Engineer: This site on endoribonuclease YbeY from Wohlfahrtiimonas mixes charged side chains with exposed hydrophobic ones. How does a 66-residue minibinder cover the greasy parts without leaving buried charges unpaired?

The target is: MSDLVLDVQNASTHPSIPTDDQLAIWVNNALSFIAIDEPTVELTIRFADDEEIQALNHTYRAKDKPTNVLSFPSTCNLPESDVYFLGDLIICLSVVEAEAIEQEKTFDHHLAHMVTHGVLHLLGYDHIIDEEAEEMESLEIEILEALSIKNPYEI

The starting binder is: MASSTSLSSTERRYIRIAAYALQLFEQGKISAEEVRTAFSKLSEAEEISSFLDLYFFLLEIARRSQ

Folding the sequences together gives this model.
């Protein structure tokens, strides 16, 4: 299993930023279901407030509104590098918190799901068509079950 | 080979984007002048949005070469 280098950037005023250790637990759990050849995997997780994530969502996704997570996979990894750069996750904790309340989930469980979801997107999983969505959701359920988190697709 | 963990995350990101620009140049998808422009923008990049701007700038140029 690859070693994780986690670059955590806190640009959020939200009071409940998870610890780097907690993020590493969630990310390493997701990565344990995926075969990666490189000895090291690097991931950037940036926590941003509504204004920053809305600007990124507008600029790169043409949607002028806040969202819970944006993922930007790396399309260029250095040949012969010991390090596979997975990409960037931008997370808006205020949106995640509002969604957790609406969906009657704990903040931590919903955030773990968002991190897992983002990691799978960076690994090239997608849910644009029904077959891909079922595969990705099935994998998310397995990954979250290993954390003792209920299936997020059943309320 | 020297570990990339001796570099900061910003330095590693700089190197990845520089490598991508050179790869596009080698493939004939961008010009030498466009590579120089990318490196000039990269020397000023400090925030994640600056790196994203540059990445999407390179994607757009590569698309035109289809």
């Amino acid at each position: 299993m690859s070693d994780l280098v986690l670059d955590v950037q806190n640009a959020s005023t939200h009071p409940s930023i998870p610890t780097d250790d907690q993020l590493a637990i969630w990310v390493n759990n997701a990565l344990s279901f995926i075969a990666i050849d490189e000895p090291t995997v690097e991931l950037t997780i940036r926590f941003a407030d509504d204004e920053e994530i809305q600007a990124l969502n507008h600029t790169y996704r043409a949607k002028d509104k806040p969202t819970n997570v944006l993922s930007f996979p790396s399309t260029c990894n250095l040949p012969e590098s010991d390090v596979y750069f997975l990409g960037d996750l931008i997370i808006c904790l205020s949106v995640v918190e509002a969604e957790a309340i609406e969906q009657e989930k704990t903040f931590d469980h919903h955030l773990a799901h968002m991190v897992t979801h983002g990691v799978l997107h960076l690994l090239g999983y997608d849910h644009i068509i029904d077959e891909e969505a079922e595969e990705m959701e099935s994998l998310e359920i397995e990954i979250l079950e290993a954390l003792s988190i209920k299936n997020p697709y059943e309320i | 080979m020297a570990s990339s963990t001796s570099l900061s995350s910003t330095e590693r990101r700089y190197i990845r984007i520089a490598a991508y620009a050179l790869q596009l140049f080698e493939q004939g998808k961008i010009s030498a002048e466009e590579v120089r422009t990318a490196f000039s923008k990269l020397s000023e990049a400090e925030e994640i949005s600056s790196f994203l701007d540059l990445y999407f700038f390179l994607l757009e140029i590569a698309r035109r070469s289809q």

Analyst: The start has no reliably predicted binding position. All structures and outcomes here are computed, with no experiment behind them.

Engineer: What's the verdict on R to K at position 13, in the binder's first helix, where no contacts can yet be assigned?

Analyst: Unfavourable, with weaker predicted binding. Neither design docks convincingly, so the cause is unclear.

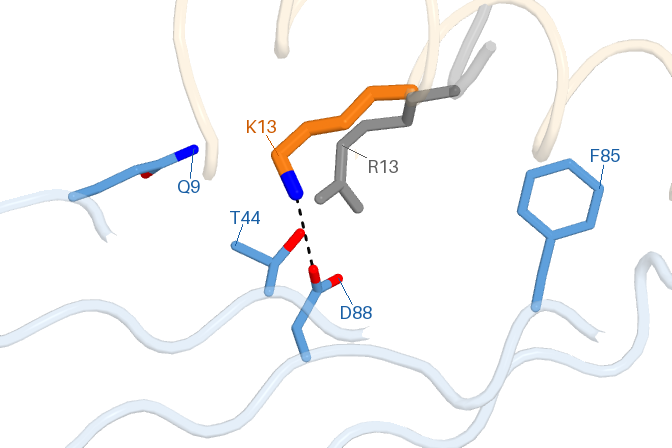
R to K at position 13, with the old side chain gray, the new one orange, and target Q9, T44, F85 and D88 blue. Dashes in these pictures mark polar contacts in a single prediction; the text counts only contacts that most of the models share.

Engineer: Does S to R at position 49 with F to R at position 56, both in the third helix without known partners, retain, exceed or fall short of the start's binding?

Analyst: It falls short in the prediction, again with no dependable structure to explain why.

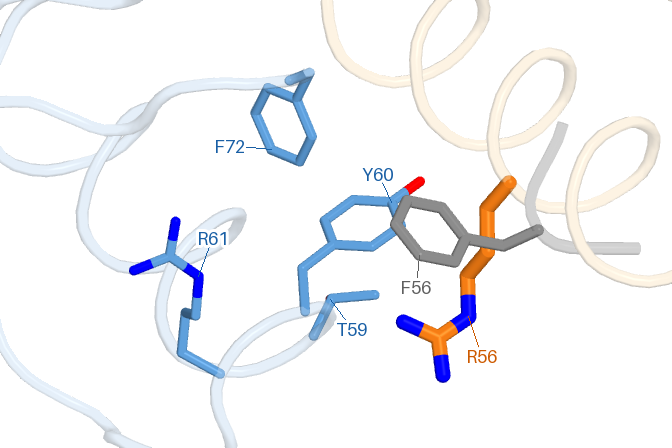
F to R at position 56, near target Y60, R61 and F72.

Engineer: Does I to L at position 48, also in the third helix and without assigned contacts, reduce binding?

Analyst: No, predicted binding increases, making this the running best. The binder now docks, with L48 against target R46 and I90. Leucine branches farther from the backbone, which may suit both the helix and this strand surface.

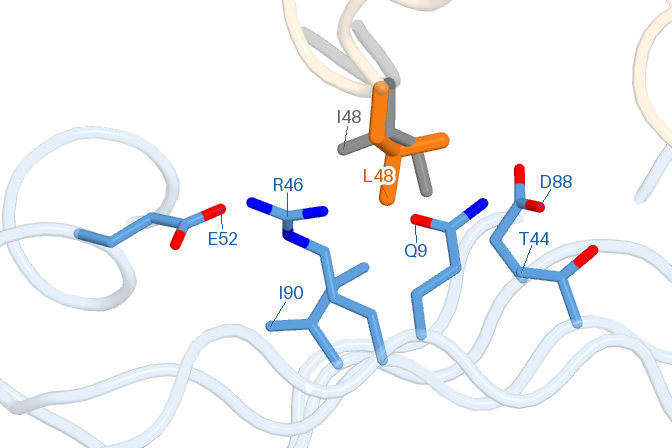
I to L at position 48, near target T44, R46 and I90.

Engineer: Take R to Y at position 16, L to R at position 48 and F to H at position 56. Binder R16 pairs with target E42 and touches target F85, L48 meets target R46 and I90, and F56 meets target Y60 and F72. Would this outcompete the running best?

Analyst: No, it is predicted to lose badly, with no settled placement. A lost salt bridge and an arginine facing target R46 are both plausible causes.

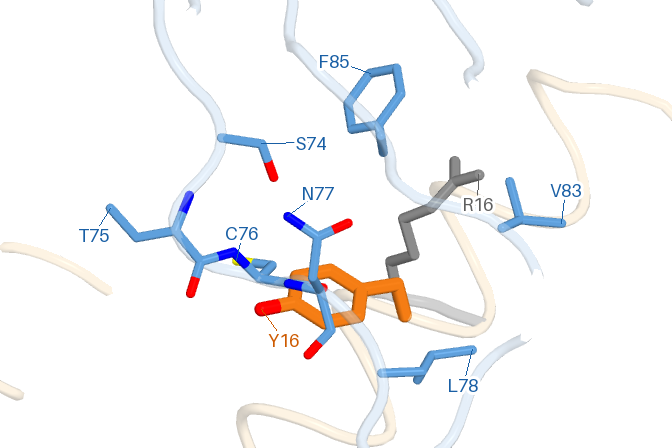
R to Y at position 16, overlaid on the earlier pose, near target C76 and F85.

Engineer: Do S to A at position 9 and R to S at position 16 make a better or worse binder? In the first helix, S9 hydrogen-bonds to target D7 and R16 pairs with target E42.

Analyst: A far worse predicted binder, without reliable docking. Both polar interactions are removed, so neither takes the blame alone.

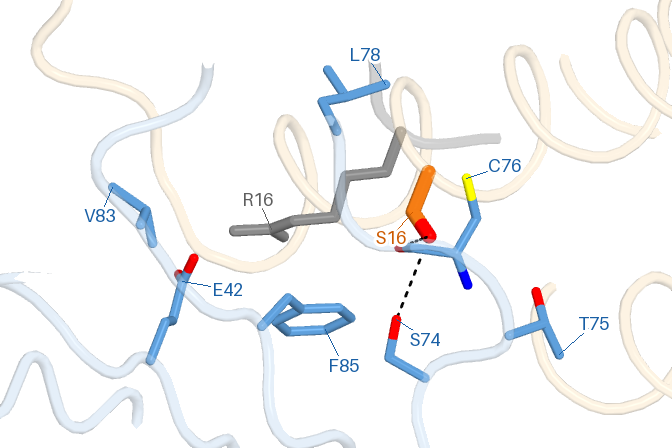
R to S at position 16, near target E42 and F85.

Engineer: Binder R13 hydrogen-bonds to target T44 and pairs with target D88, with R16 and F56 placed as before. What's the verdict on R to T at position 13, R to G at position 16 and F to Y at position 56?

Analyst: Strongly unfavourable for predicted binding, leaving no clear pose. Removing both arginines probably deprives the target's acids of partners.

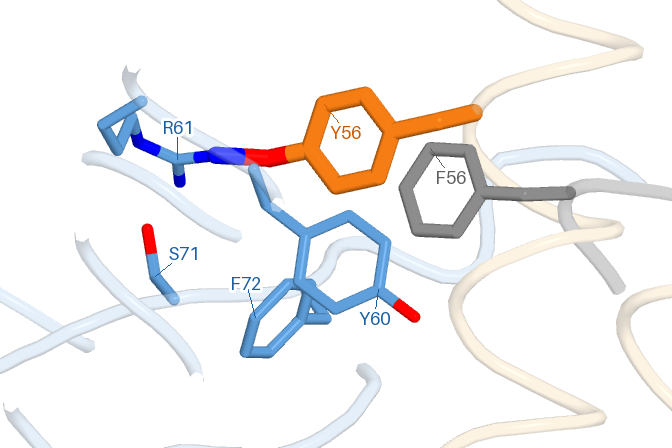
F to Y at position 56, near target Y60 and F72.

Engineer: How do S to Q at position 6, S to A at position 9 and Y to F at position 20 compare with the running best? Loop residue S6 has no lasting contact, S9 bonds to target D7, and Y20 rests on target C76.

Analyst: They exceed its predicted binding and carry forward. Q6 stays free, A9 touches target D7, and F20 still meets target C76. Credit can't be divided, but the serine's hydrogen bond looks dispensable, which implicates R16 in the earlier loss involving A9.

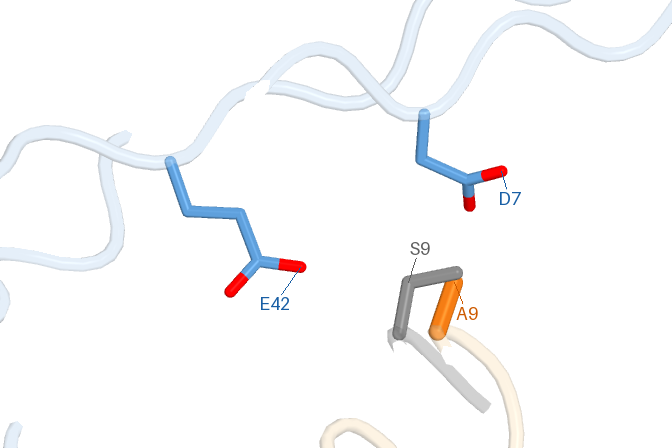
S to A at position 9, near target D7 and E42.

Engineer: Do L to A at position 48 and F to Y at position 56 reduce binding? L48 covers target R46 and I90, and F56 covers target Y60 and F72.

Analyst: Yes, predicted binding drops sharply and docking becomes uncertain. Alanine may leave a gap, or tyrosine's hydroxyl may fit poorly.

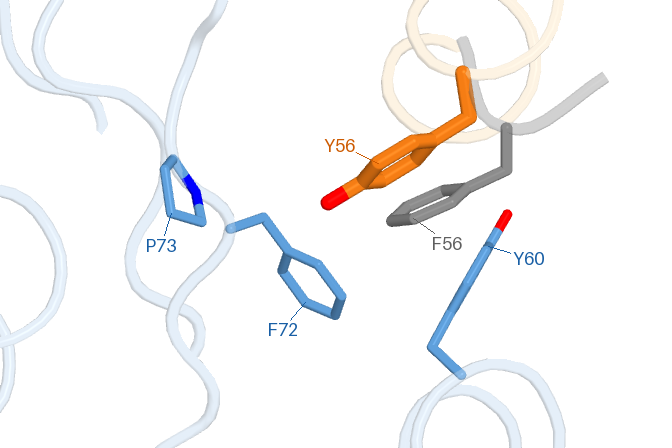
F to Y at position 56, near target Y60, F72 and P73.

Engineer: Would R to D at position 16, L to T at position 48 and F to M at position 56 outcompete the running best? The old residues' target partners include E42, I90 and F72, respectively.

Analyst: No, a heavy loss is expected, with no trustworthy pose. Aspartate could repel target E42, while the other substitutions may weaken packing.

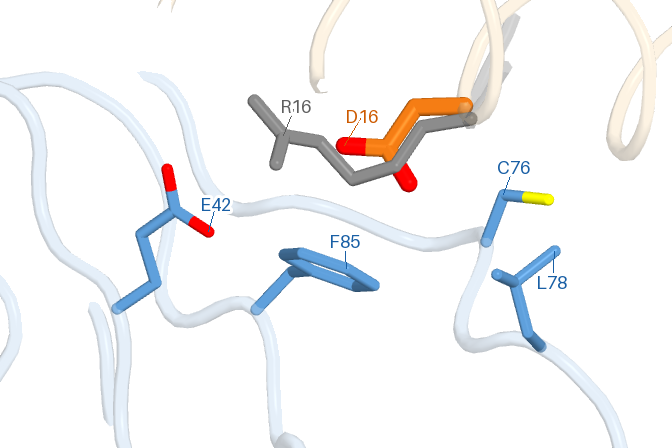
R to D at position 16, overlaid on the earlier pose, near target E42 and F85.

Engineer: Is the binder better or worse with L to I at position 52, D to A at position 53 and Y to D at position 55? L52 lies against target Y60 and F72, D53 hydrogen-bonds to target Y60, and Y55 to target T75.

Analyst: Better in the prediction, and it becomes the running best. I52 keeps that packing, A53 grazes target Y60, and D55 grazes target T75 and C76. Binder R16 gains contact with target C76, but with hydrogen bonds lost, the contacts don't readily explain the improvement.

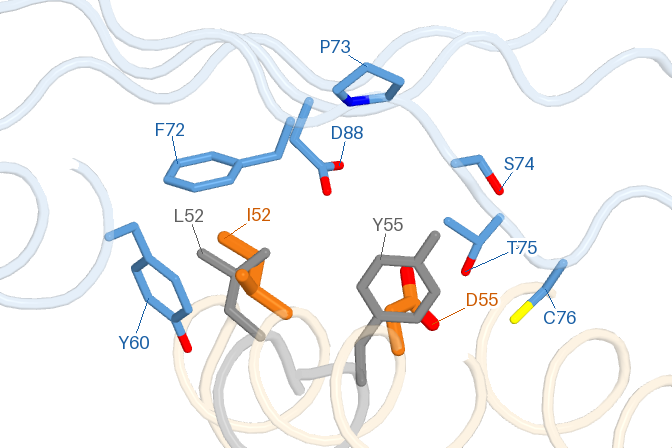
L to I at position 52 and Y to D at position 55, near target Y60, F72 and T75.

Engineer: What's the verdict on E to I at position 11, Q to R at position 23 and L to V at position 58? Only Q23, in the first helix, has a steady partner, target P79.

Analyst: Unfavourable, with weaker modelled binding. Yet R23 adds target L78 and a salt bridge to target E80, and D55 gains a backbone hydrogen bond with target T75. I11 and V58 make no steady contact, so the cost might lie within the binder's helices.

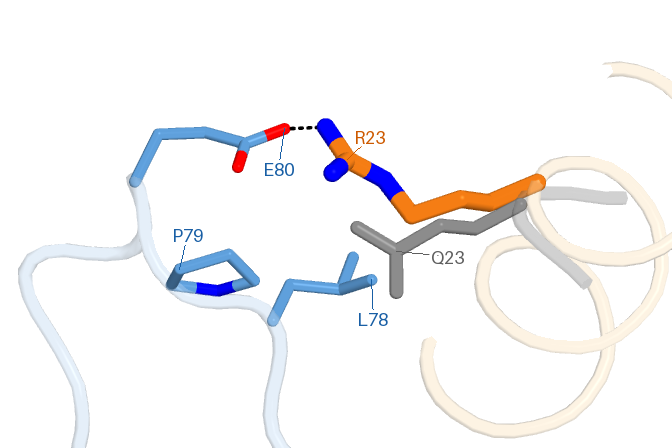
Q to R at position 23, near target L78, P79 and E80.

Engineer: Does Q to R at position 23 with A to I at position 62 match, exceed or trail the running best? Q23 touches target P79, while A62 is off the interface.

Analyst: It exceeds it in predicted binding, and both are kept. R23 lies along target L78 and P79, and I62 brushes target T75. L48 also gains packing with target T44, and D55 with target T75. Broader coverage may explain the gain.

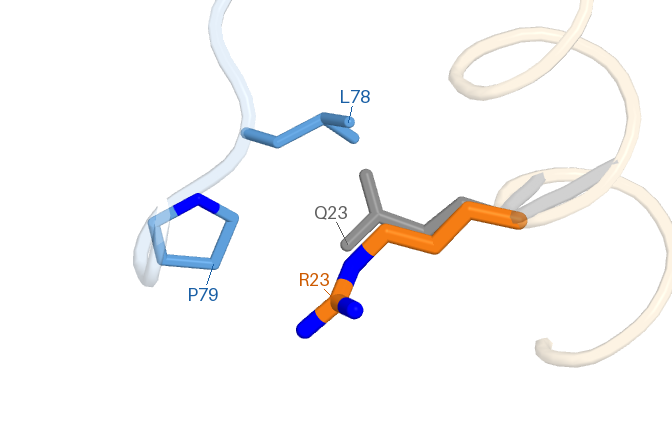
Q to R at position 23, near target L78 and P79.

Engineer: Do R to E at position 13 and A to S at position 53 reduce binding? R13 engages target T44 and D88, and A53 has a backbone hydrogen bond with target Y60.

Analyst: Yes, predicted binding falls steeply, and no definite pose remains. Glutamate probably turns attraction to target D88 into repulsion, though serine may contribute.

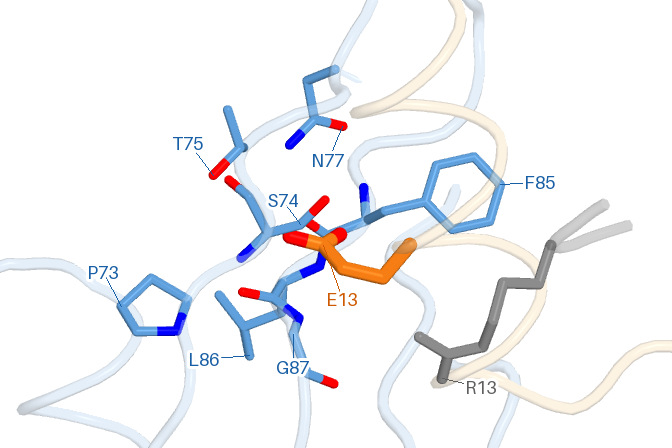
R to E at position 13, overlaid on the earlier pose, near target S74, T75 and F85.

Engineer: Would F to L at position 39 with L to K at position 59 outcompete the running best? F39, in the second helix, has no steady target partner, and L59 rests on target T75.

Analyst: Yes, it is predicted to, and both carry forward. L39 stays off the interface and K59 only skims target T75. R16 regains its salt bridge to target E42 while losing a hydrogen bond to target S74, and R23 leaves target P79. The benefit may be indirect.

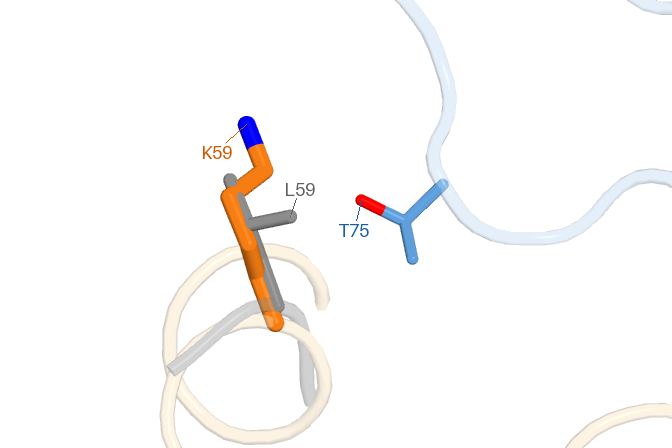
L to K at position 59, near target T75.

Engineer: Does R to N at position 13 alone make a better or worse binder? R13 contacts target T44, F85 and D88.

Analyst: A far worse predicted binder, with no secure placement. This trial isolates R13. Asparagine lacks its charge and reach, and lysine also does worse in the starting design, suggesting that arginine's guanidinium group matters.

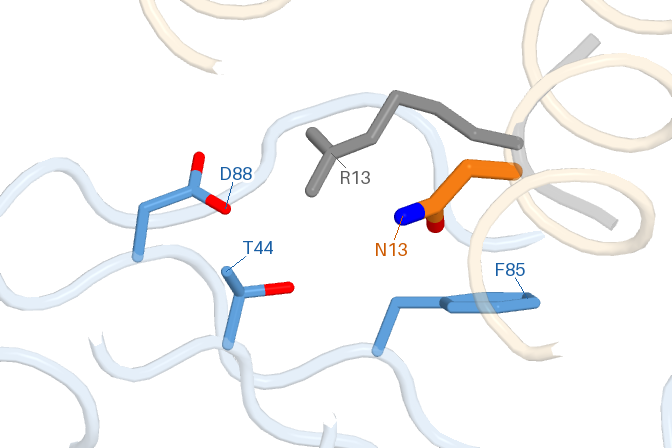
R to N at position 13, near target T44, F85 and D88.

Engineer: What's the verdict on D to H at position 55? D55 now sits against target S74 and T75, hydrogen-bonding to the latter's backbone and side chain.

Analyst: Unfavourable, with weaker computed binding. H55 still bonds to target T75 but loses the backbone bond and target S74, while L48 loses target T44. The ring probably fits this loop less well than compact aspartate.

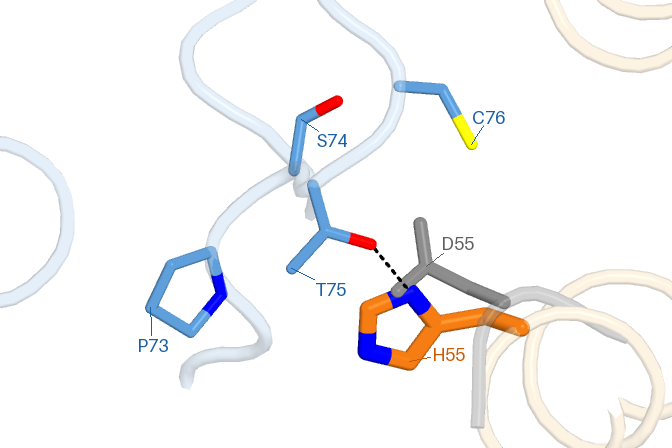
D to H at position 55, near target S74 and T75.

Engineer: How do M to Q at position 1 and L to V at position 58 compare with the running best? M1 has no steady partner, and L58 just reaches target C76.

Analyst: They fall far short in predicted binding. Neither new residue holds a target contact, and so small a contact change doesn't explain the loss.

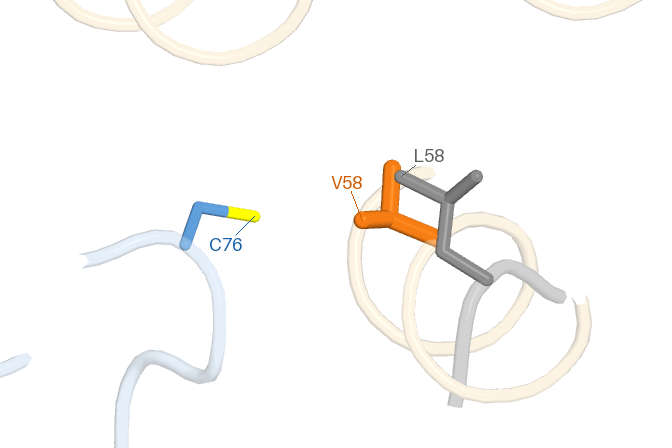
L to V at position 58, near target C76.

Engineer: Do A to S at position 18, A to L at position 38 and L to V at position 58 reduce binding? Both alanines are off the interface, and L58 grazes target C76.

Analyst: No, predicted binding roughly holds, and the running best stays. S18 and L38 remain off the interface, while V58 packs against target C76. Valine here is therefore not always accompanied by a loss.

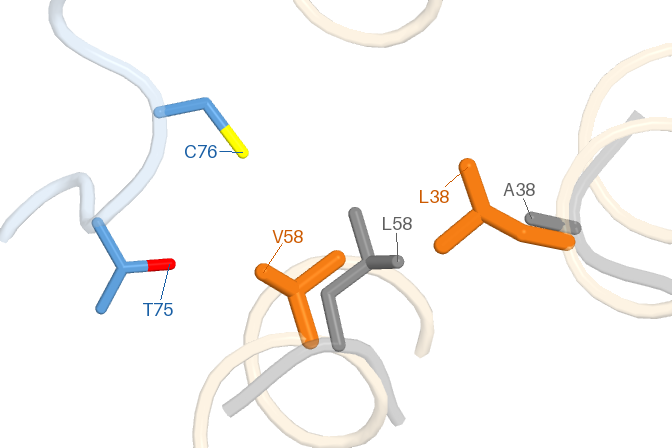
L to V at position 58 and A to L at position 38, with target T75 and C76.

Engineer: Would F to H at position 56 with S to H at position 65 outcompete the running best? F56 meets target Y60 and F72, and S65 has no lasting contact.

Analyst: Plausibly not; they look evenly matched in the prediction, so neither is kept. H56 retains target Y60 but not F72, and H65 stays free. R13 loses target F85, and R16 its bridge to target E42. Histidine's ring may be an adequate replacement.

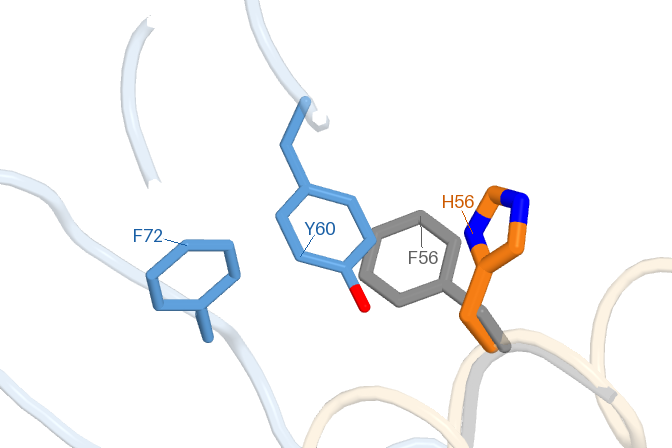
F to H at position 56, near target Y60 and F72.

Engineer: Which design is best overall?

Analyst: The one completed by L39 and K59, with a confidently modelled interface and far better predicted binding than the start. Its sequence is: MASSTQLSATERRYIRIAAFALRLFEQGKISAEEVRTALSKLSEAEELSSFIALDFFLKEIIRRSQ

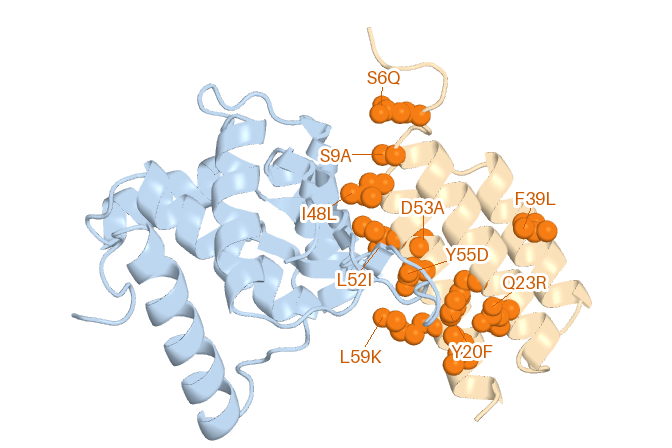
The final complex, with the target pale blue, the binder pale orange and side chains that differ from the start as orange spheres.

Engineer: What does this target want from a binder?

Analyst: The predictions favour first-helix arginines facing the target's acids: R13 at target D88, R12 and R16 at target E42, and R23 at target E80. Binder F20 covers the target loop from T75 to L78, and binder E47 pairs with target R46.

On the third helix, they favour leucine at position 48 against target R46 and I90, hydrophobic I52 and a ring at position 56 against target Y60 and F72, and a compact hydrogen-bond acceptor at position 55 for target T75. Single substitutions support R13, L48 and D55 most directly. The predictions argue against replacing R13 and, from combined substitutions only, against removing R16 or making position 48 small, polar or charged.